Reading an antibody interface with the DnaJ J domain

How does an antibody grip a small helical surface where charged side chains lie right beside nonpolar rings? Covering the rings means displacing water, and any polar group covered along with them needs a new partner. That is the problem posed by the J domain of the chaperone protein DnaJ from Jannaschia sp.

Target sequence: DYYEVLGVSKGASADEIKKGFRTKAKELHPDRNADNPEAESQFKEANEAYDVLKDADKKAAYDRFG

Starting antibody Fv: VH: QVQLVQSGAEVKKPGSSVKVSCKASGYTFTNRIMSWVRQAPGQGLEWIGGINPKSGNTNYNAKFQGRVTITVDKSTTTAYMELSSLRSEDTAVYFCARGLGSSGPSGLMVWGQGTTVTVSS VL: DIQMTQSPSSLSASVGDRVTITCKASQSIKNYLAWYQQKPGKAPKFLIYALVVLNSGVPDRFSGSGSGTDFTLTISSLQPEDFATYFCQQDYSSPLTFGQGTKLEIK

Folding the sequences together gives this model.
Amino acid sequence: DYYEVLGVSKGASADEIKKGFRTKAKELHPDRNADNPEAESQFKEANEAYDVLKDADKKAAYDRFG
Amino acid sequence: QVQLVQSGAEVKKPGSSVKVSCKASGYTFTNRIMSWVRQAPGQGLEWIGGINPKSGNTNYNAKFQGRVTITVDKSTTTAYMELSSLRSEDTAVYFCARGLGSSGPSGLMVWGQGTTVTVSS
Amino acid sequence: DIQMTQSPSSLSASVGDRVTITCKASQSIKNYLAWYQQKPGKAPKFLIYALVVLNSGVPDRFSGSGSGTDFTLTISSLQPEDFATYFCQQDYSSPLTFGQGTKLEIK
């Protein structure tokens, strides 16, 4: 669930989604997670979630089909 | 503390080769892509290529394909970029730069201090 | 290759001004955009990655925005240390490409 990945609710605004992504990206920064492959995988998930949820058309499609 | 320290300035004649080194410290060398970028005087930034230090796999900008070789030495955590058949237009500052892992959106987060290469007759 | 075109090439501004620099990609790069600041004689300094994420230590007066092919770096209240050249860069596909730079000068 992309909303869970970013730590935001399904009702989150565009600003809240952006803030959630920024928070997650900073938490998962490789220099703060020295050689932790789970952090890199989670960062990739966060980037994918934000790419979908930041775009109104992609978000609408995601909300309909998952 | 992550650092990239490069070898010193070089003055070369046309037709020769240059090999620039980039010593990495402060992180696990094999876990991050290393890129090389150059900047001609008064010009912008141009990506030359990169290497995955774990696999040794390289990816080169087609502009430099055939003239550039990027390598690593895991035991010394050092990356190398060798550019052959030098021309005057290869005069530039050459940077190594470390990106974020192997995938996802990223930038070149840590940069070396730069190595000036001057190609003149 | 994905071309990155910055505008303006240069601009003059005063301390306290709000400054906007734009970057246009020749095709969609999703959120694979970074911004760099470079002062003369120095290596580029990494400012923003993944379109909107500020690197550690970067003041919050810097922000990134945009989508698809059109991207913006905004400095909300210009400080003396912000006079530099700024580059955008895409990391969506090889080769990695940079905008040509925007030189921000004191007026």
């Amino acid at each position: 669930d992309y909303y869970e990945v970013l730590g935001v609710s399904k009702g989150a605004s565009a600003d809240e989604i952006k803030k959630g992504f920024r928070t997650k990206a900073k938490e998962l920064h490789p220099d703060r997670n020295a050689d932790n492959p789970e952090a890199e995988s989670q960062f990739k998930e966060a980037n994918e979630a934000y790419d979908v949820l930041k775009d109104a058309d992609k978000k609408a499609a995601y909300d309909r089909f998952g | 503390q992550v650092q990239l320290v490069q070898s010193g300035a070089e003055v070369k004649k046309p037709g020769s080769s240059v090999k620039v080194s980039c010593k990495a410290s402060g992180y696990t060398f094999t876990n991050r892509i290393m890129s090389w970028v150059r900047q001609a005087p008064g010009q912008g930034l141009e990506w030359i290529g990169g290497i995955n230090p774990k696999s040794g796999n390289t990816n080169y900008n087609a502009k430099f394909q055939g003239r550039v070789t990027i390598t690593v030495d895991k035991s010394t955590t050092t990356a190398y970029m060798e550019l052959s058949s030098l021309r005057s237009e290869d005069t530039a500052v050459y940077f190594c730069a470390r990106g974020l892992g192997s995938s996802g959106p990223s930038g070149l987060m840590v940069w070396g201090q730069g190595t000036t290469v001057t190609v003149s007759s | 290759d994905i071309q990155m075109t910055q505008s303006p090439s240069s601009l003059s501004a005063s301390v306290g001004d709000r400054v906007t620099i734009t970057c246009k990609a020749s095709q969609s790069i999703k959120n694979y955009l970074a911004w760099y600041q470079q002062k003369p004689g120095k290596a580029p300094k990494f400012l923003i990655y993944a379109l909107v994420v500020l690197n550690s230590g970067v003041p919050d007066r810097f922000s990134g925005s945009g989508s698809g092919t059109d991207f913006t770096l905004t400095i909300s209240s210009l400080q003396p240390e912000d006079f530099a050249t700024y580059f955008c860069q895409q990391d969506y596909s090889s080769p990695l490409t940079f905008g040509q730079g925007t030189k921000l000068e004191i007026k």

Every structure here is modelled, and every verdict on binding comes from a computed interface score rather than a measurement. Numbering runs sequentially along each chain. Antibody residues carry VH or VL, and the others belong to the target. Each mutant is made from the running best and compared with it.

What happens with VL N31Q, in CDR-L1?

Prediction: The modelled interaction gets weaker. VL Asn31 rests against the target's Lys54, while the glutamine mutant has no reliable bound arrangement. The amide is retained, so the extra length may be the trouble.

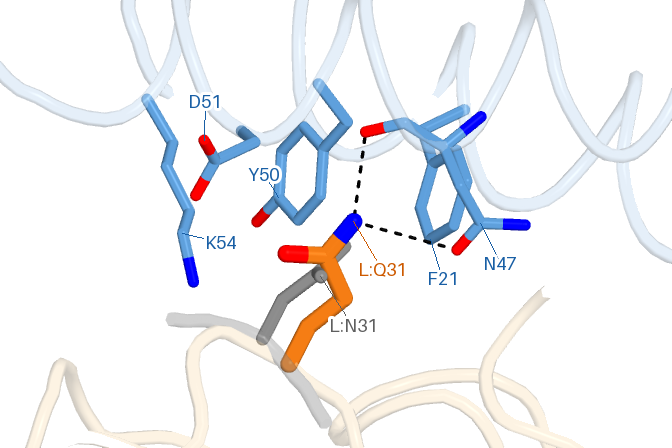
VL N31Q, with the old side chain gray, the new one orange, and target residues including Asn47, Asp51 and Lys54 blue. Only one of the repeated predictions is pictured each time, with dashes for its possible hydrogen bonds; some don't hold up in repeat predictions, and the text doesn't count them.

How does VL V52W, in CDR-L2, fare?

Prediction: It is inferior by the score. VL Val52 nestles among Lys18, Phe21 and Tyr50, and its backbone hydrogen-bonds to Arg22. With tryptophan the complex cannot be placed confidently, perhaps because the double ring is too large.

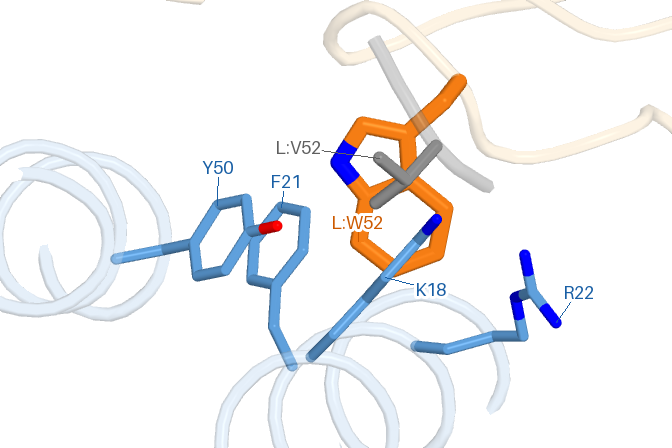
VL V52W beside target Lys18, Phe21, Arg22 and Tyr50.

And tyrosine at the same position, VL V52Y?

Prediction: Computed affinity falls. Valine's defined contacts again give way to an uncertain pose, suggesting that even one ring is hard to accommodate.

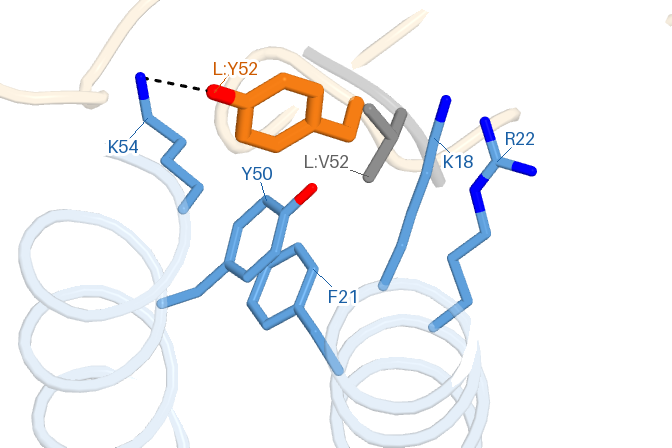
VL V52Y with target Lys18, Phe21, Arg22, Tyr50 and Lys54.

What about glutamine, VL V52Q?

Prediction: This mutation is expected to be deleterious. No dependable pose emerges here either. Since a flexible polar side chain and two aromatics all trail valine, the position seems to prefer something compact and nonpolar.

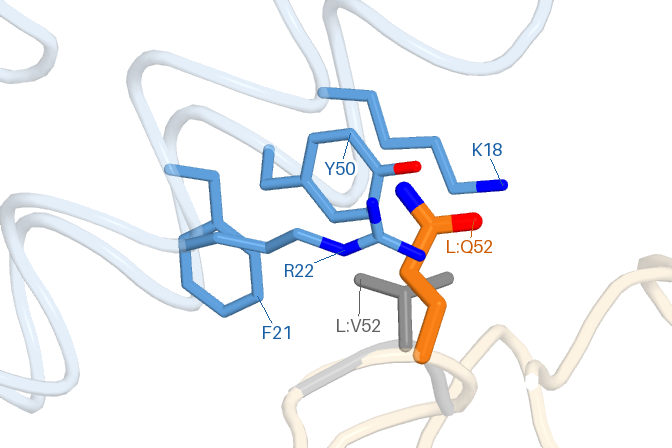
VL V52Q laid onto the earlier design's pose, near target Lys18, Phe21, Arg22 and Tyr50.

What does VH G101W do in CDR-H3?

Prediction: Modelled affinity rises sharply, and this mutant becomes the running best. Glycine only grazes Glu40, whereas tryptophan lies against Pro30, Glu40 and Phe43. Its broad ring probably covers nonpolar surface that glycine leaves open. Elsewhere, VL Ala50 reaches Phe43, and VL Asn31 gains hydrogen bonds to Lys54 and the backbone of Asn47.

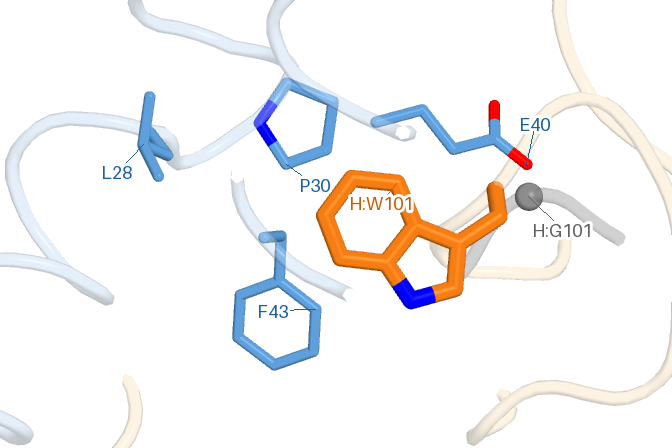
VH G101W among target Leu28, Pro30, Glu40 and Phe43.

How does isoleucine compare there, in VH W101I?

Prediction: It is far inferior by the score. Isoleucine touches Glu40 but gives up Pro30 and Phe43, and VL Ala50 also loses Phe43. Being hydrophobic is apparently insufficient without the reach of tryptophan's ring.

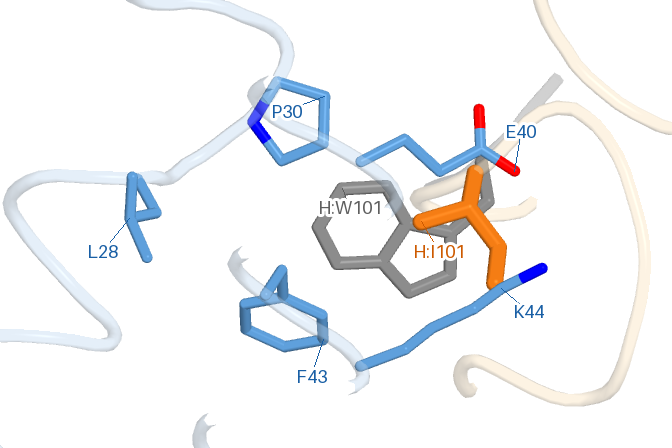
VH W101I with target residues including Pro30, Glu40 and Phe43.

Next door, what is the effect of VH S102Y?

Prediction: Computed affinity is lower. VH Ser102 hydrogen-bonds to Glu40 through both backbone and side chain, and tyrosine keeps only the backbone bond. Its hydroxyl probably sits too far out, and a new contact between VH Asn31 and Asp35 does not appear to compensate.

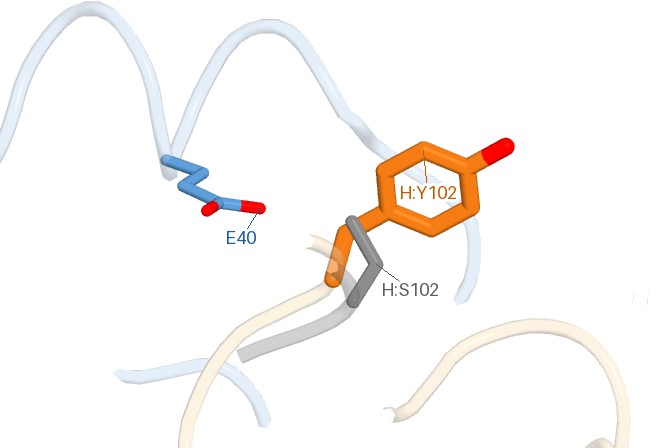
VH S102Y beside target Glu40.

What comes of VH G99R, also in CDR-H3?

Prediction: The mutation is neutral by the score, so glycine stays. Neither residue touches the target consistently. VH Ser103 gains a hydrogen bond to Lys44 and VH Pro105 meets Phe43 and Asn47, while VL Asn31 loses contacts with Asn47, Asp51 and Lys54. These shifts may cancel out.

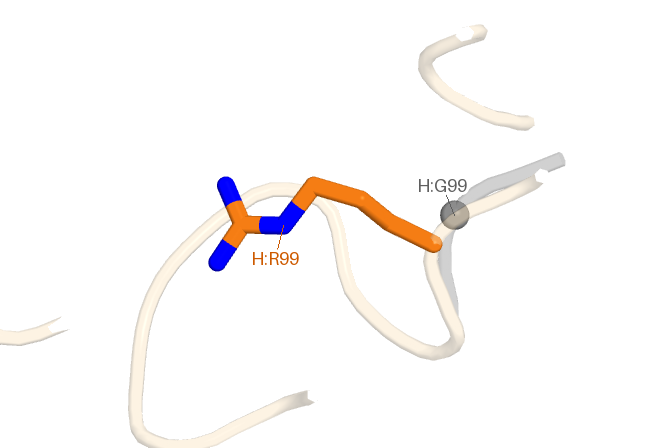
VH G99R, with no target residue close enough to draw.

How does the same loop respond to VH L100D?

Prediction: The modelled interaction gets much weaker. VH Leu100 sits against His29 and Pro30, and with aspartate no trustworthy pose is found. Burying a carboxylate against those rings would probably cost it water with little in return.

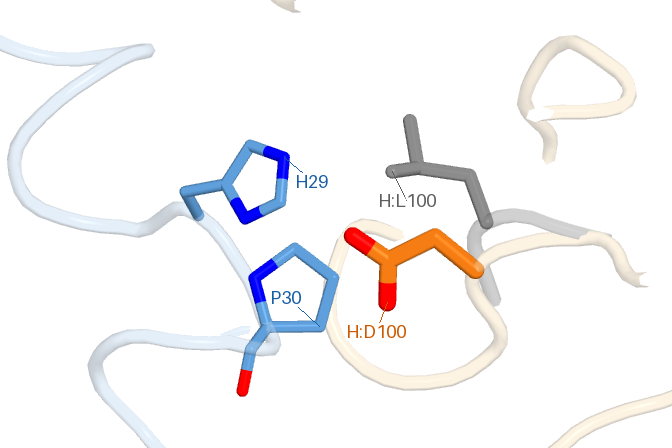
VH L100D laid onto the earlier design's pose, near target His29 and Pro30.

What about VH S103I, further along CDR-H3?

Prediction: Expected affinity falls. The backbone hydrogen bond to Glu40 survives, but serine's side-chain bond goes, and VL Tyr49 loses contact with His29. A hydroxyl seems a better neighbour for this carboxylate than a branched hydrocarbon.

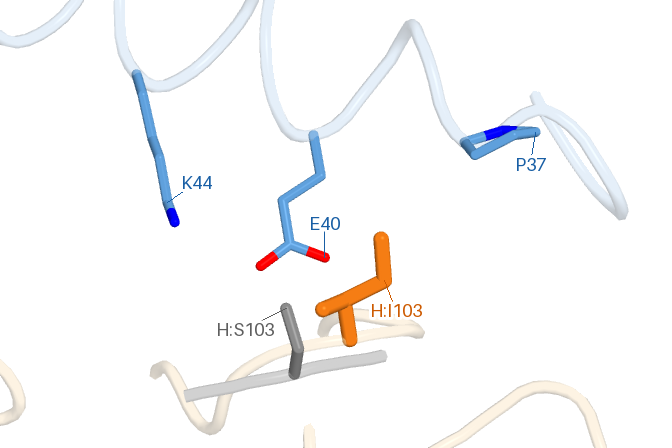
VH S103I near target Pro37, Glu40 and Lys44.

What does VH I33Y do in CDR-H1?

Prediction: It is superior by the score and joins VH Trp101 in the running best. Neither isoleucine nor tyrosine holds a steady target contact, so the effect may be indirect. VH Trp101 now reaches Ala39 and VL Tyr32 meets Asn47, although VH Ser102 loses its hydrogen bonds to Glu40. The contacts alone do not settle the cause.

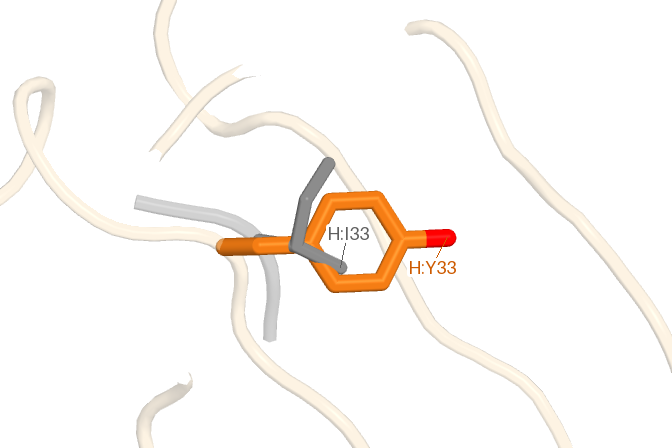
VH I33Y, with no target residue near enough to show.

Back in CDR-L2, how does VL L51Y fare?

Prediction: Modelled affinity is lower. Leucine merely brushes Lys54, while tyrosine hydrogen-bonds to it and leans on Tyr50. Hydrogen bonds to Ala25, His29 and Glu40 also appear elsewhere. However, VL Val52 loses Tyr50, VL Asn31 loses Asp51, and the backbone of framework residue VL Gly66 loses its bond to Lys54. Tyrosine may be displacing more useful contacts than it adds.

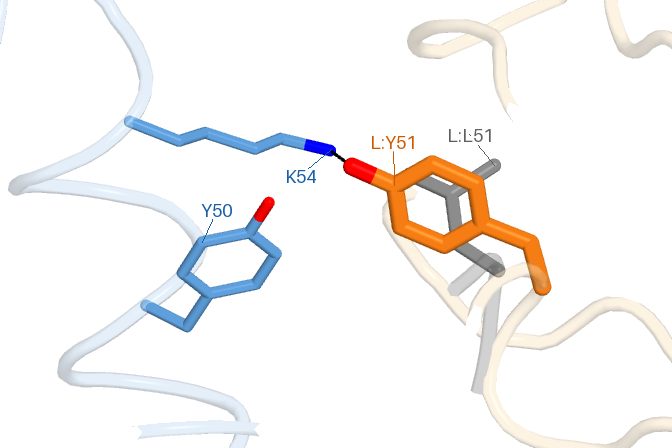
VL L51Y beside target Tyr50 and Lys54.

And histidine there, VL L51H?

Prediction: This mutant is inferior by the score. Histidine also hydrogen-bonds to Lys54, and VL Asn31 again parts from Asp51. Both rings may disturb their neighbours in a way that leucine does not.

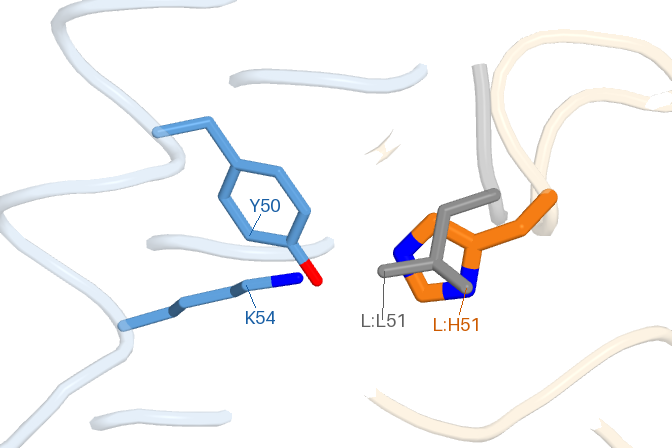
VL L51H beside target Tyr50 and Lys54.

What follows from removing a CDR-H3 side chain with VH S103G?

Prediction: The modelled interaction weakens. Serine's side-chain hydrogen bond to Glu40 is exchanged for a backbone one. Glycine and isoleucine differ greatly in size but both lack the hydroxyl, which points to that group as the useful feature.

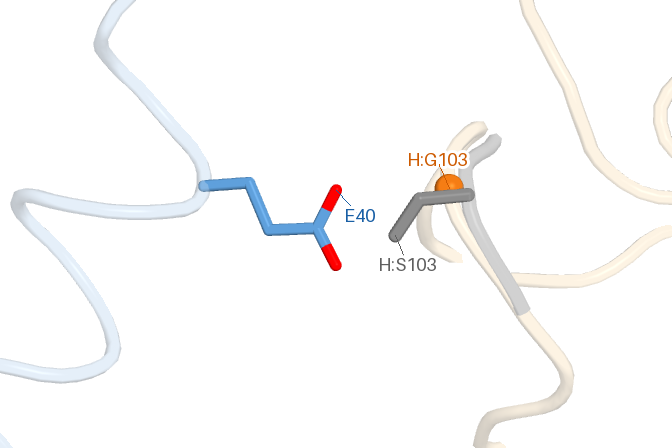
VH S103G beside target Glu40.

How does CDR-L2 take VL V53Y?

Prediction: Computed affinity falls steeply. VL Val53 fits against Arg22, Ala25 and Lys26, whereas tyrosine only skims Arg22. Other VL contacts with Phe21, Asn47 and Asp51 disappear, while the antibody gains contacts at His29, Pro30 and Ala34. The larger ring probably shifts how VL sits on the helices.

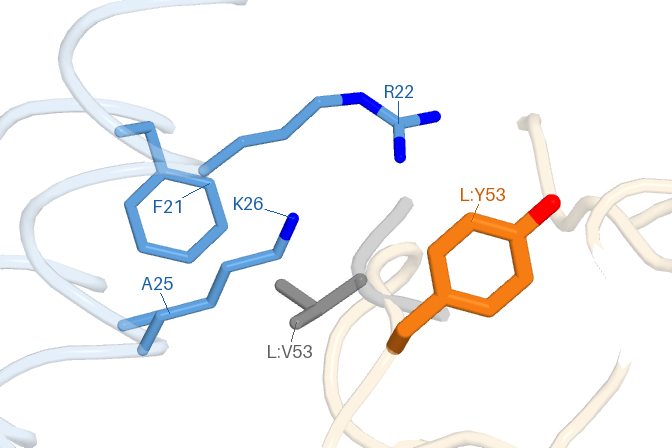
VL V53Y with target Phe21, Arg22, Ala25 and Lys26.

What happens with VH M109D, in CDR-H3?

Prediction: The mutation is computed to be beneficial and is carried forward. Methionine rests on His29, while aspartate gives up that contact and sits near the like-charged Asp31. That would ordinarily be unfavorable, so the contacts do not explain the gain.

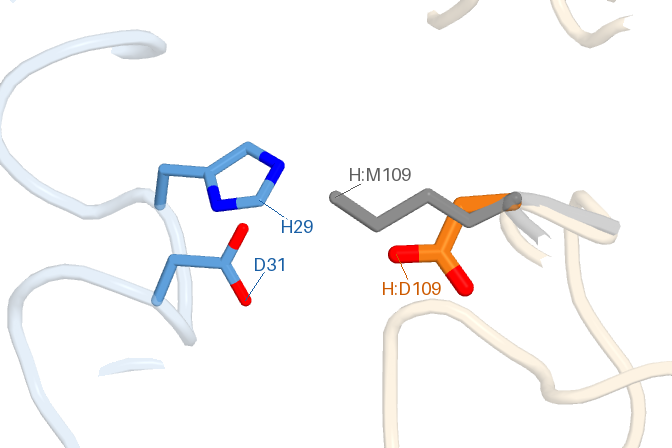
VH M109D near target His29 and Asp31.

The overall best design combines VH G101W, VH I33Y and VH M109D. Its predicted affinity is far higher than the start's, and its interface is modelled with confidence.

Final design: VH: QVQLVQSGAEVKKPGSSVKVSCKASGYTFTNRYMSWVRQAPGQGLEWIGGINPKSGNTNYNAKFQGRVTITVDKSTTTAYMELSSLRSEDTAVYFCARGLWSSGPSGLDVWGQGTTVTVSS VL: DIQMTQSPSSLSASVGDRVTITCKASQSIKNYLAWYQQKPGKAPKFLIYALVVLNSGVPDRFSGSGSGTDFTLTISSLQPEDFATYFCQQDYSSPLTFGQGTKLEIK

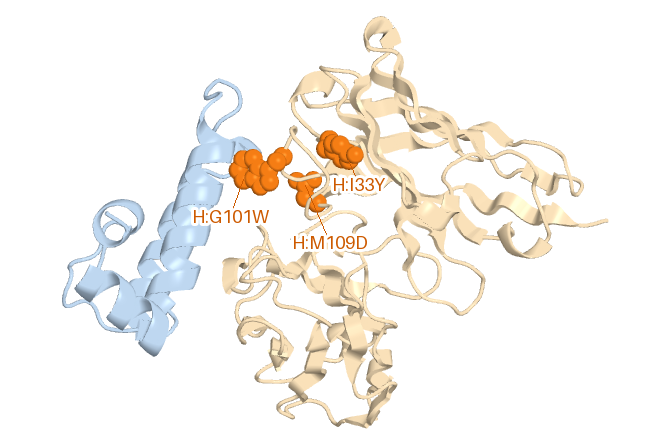
The whole final complex, with the target pale blue, the antibody pale orange, and side chains that differ from the start as orange spheres.

What does this target want from a binder? The predictions favor nonpolar cover over His29, Pro30 and Phe43, supplied by VH Leu100 and the broad ring of VH Trp101, with VL Tyr49 and VL Ala50 alongside. Around that patch they favor polar partners: the small hydroxyls of VH Ser102 and VH Ser103 both bond to Glu40 in the final model. VH Arg32 and VH Arg98 form salt bridges with Asp31, though neither is tested by mutation.

Against the helix running from Lys18 to Lys26, the predictions favor compact nonpolar residues, VL Val52 and VL Val53. They also prefer the short amide of VL Asn31 near Asn47, Asp51 and Lys54. VH Tyr33 and VH Asp109 score well for less visible reasons.

The changes to avoid, by the same predictions, are aromatic rings at VL positions 51 to 53, glutamine at VL 31 or 52, aspartate at VH 100, shrinking VH Trp101, and replacing the serines that face Glu40.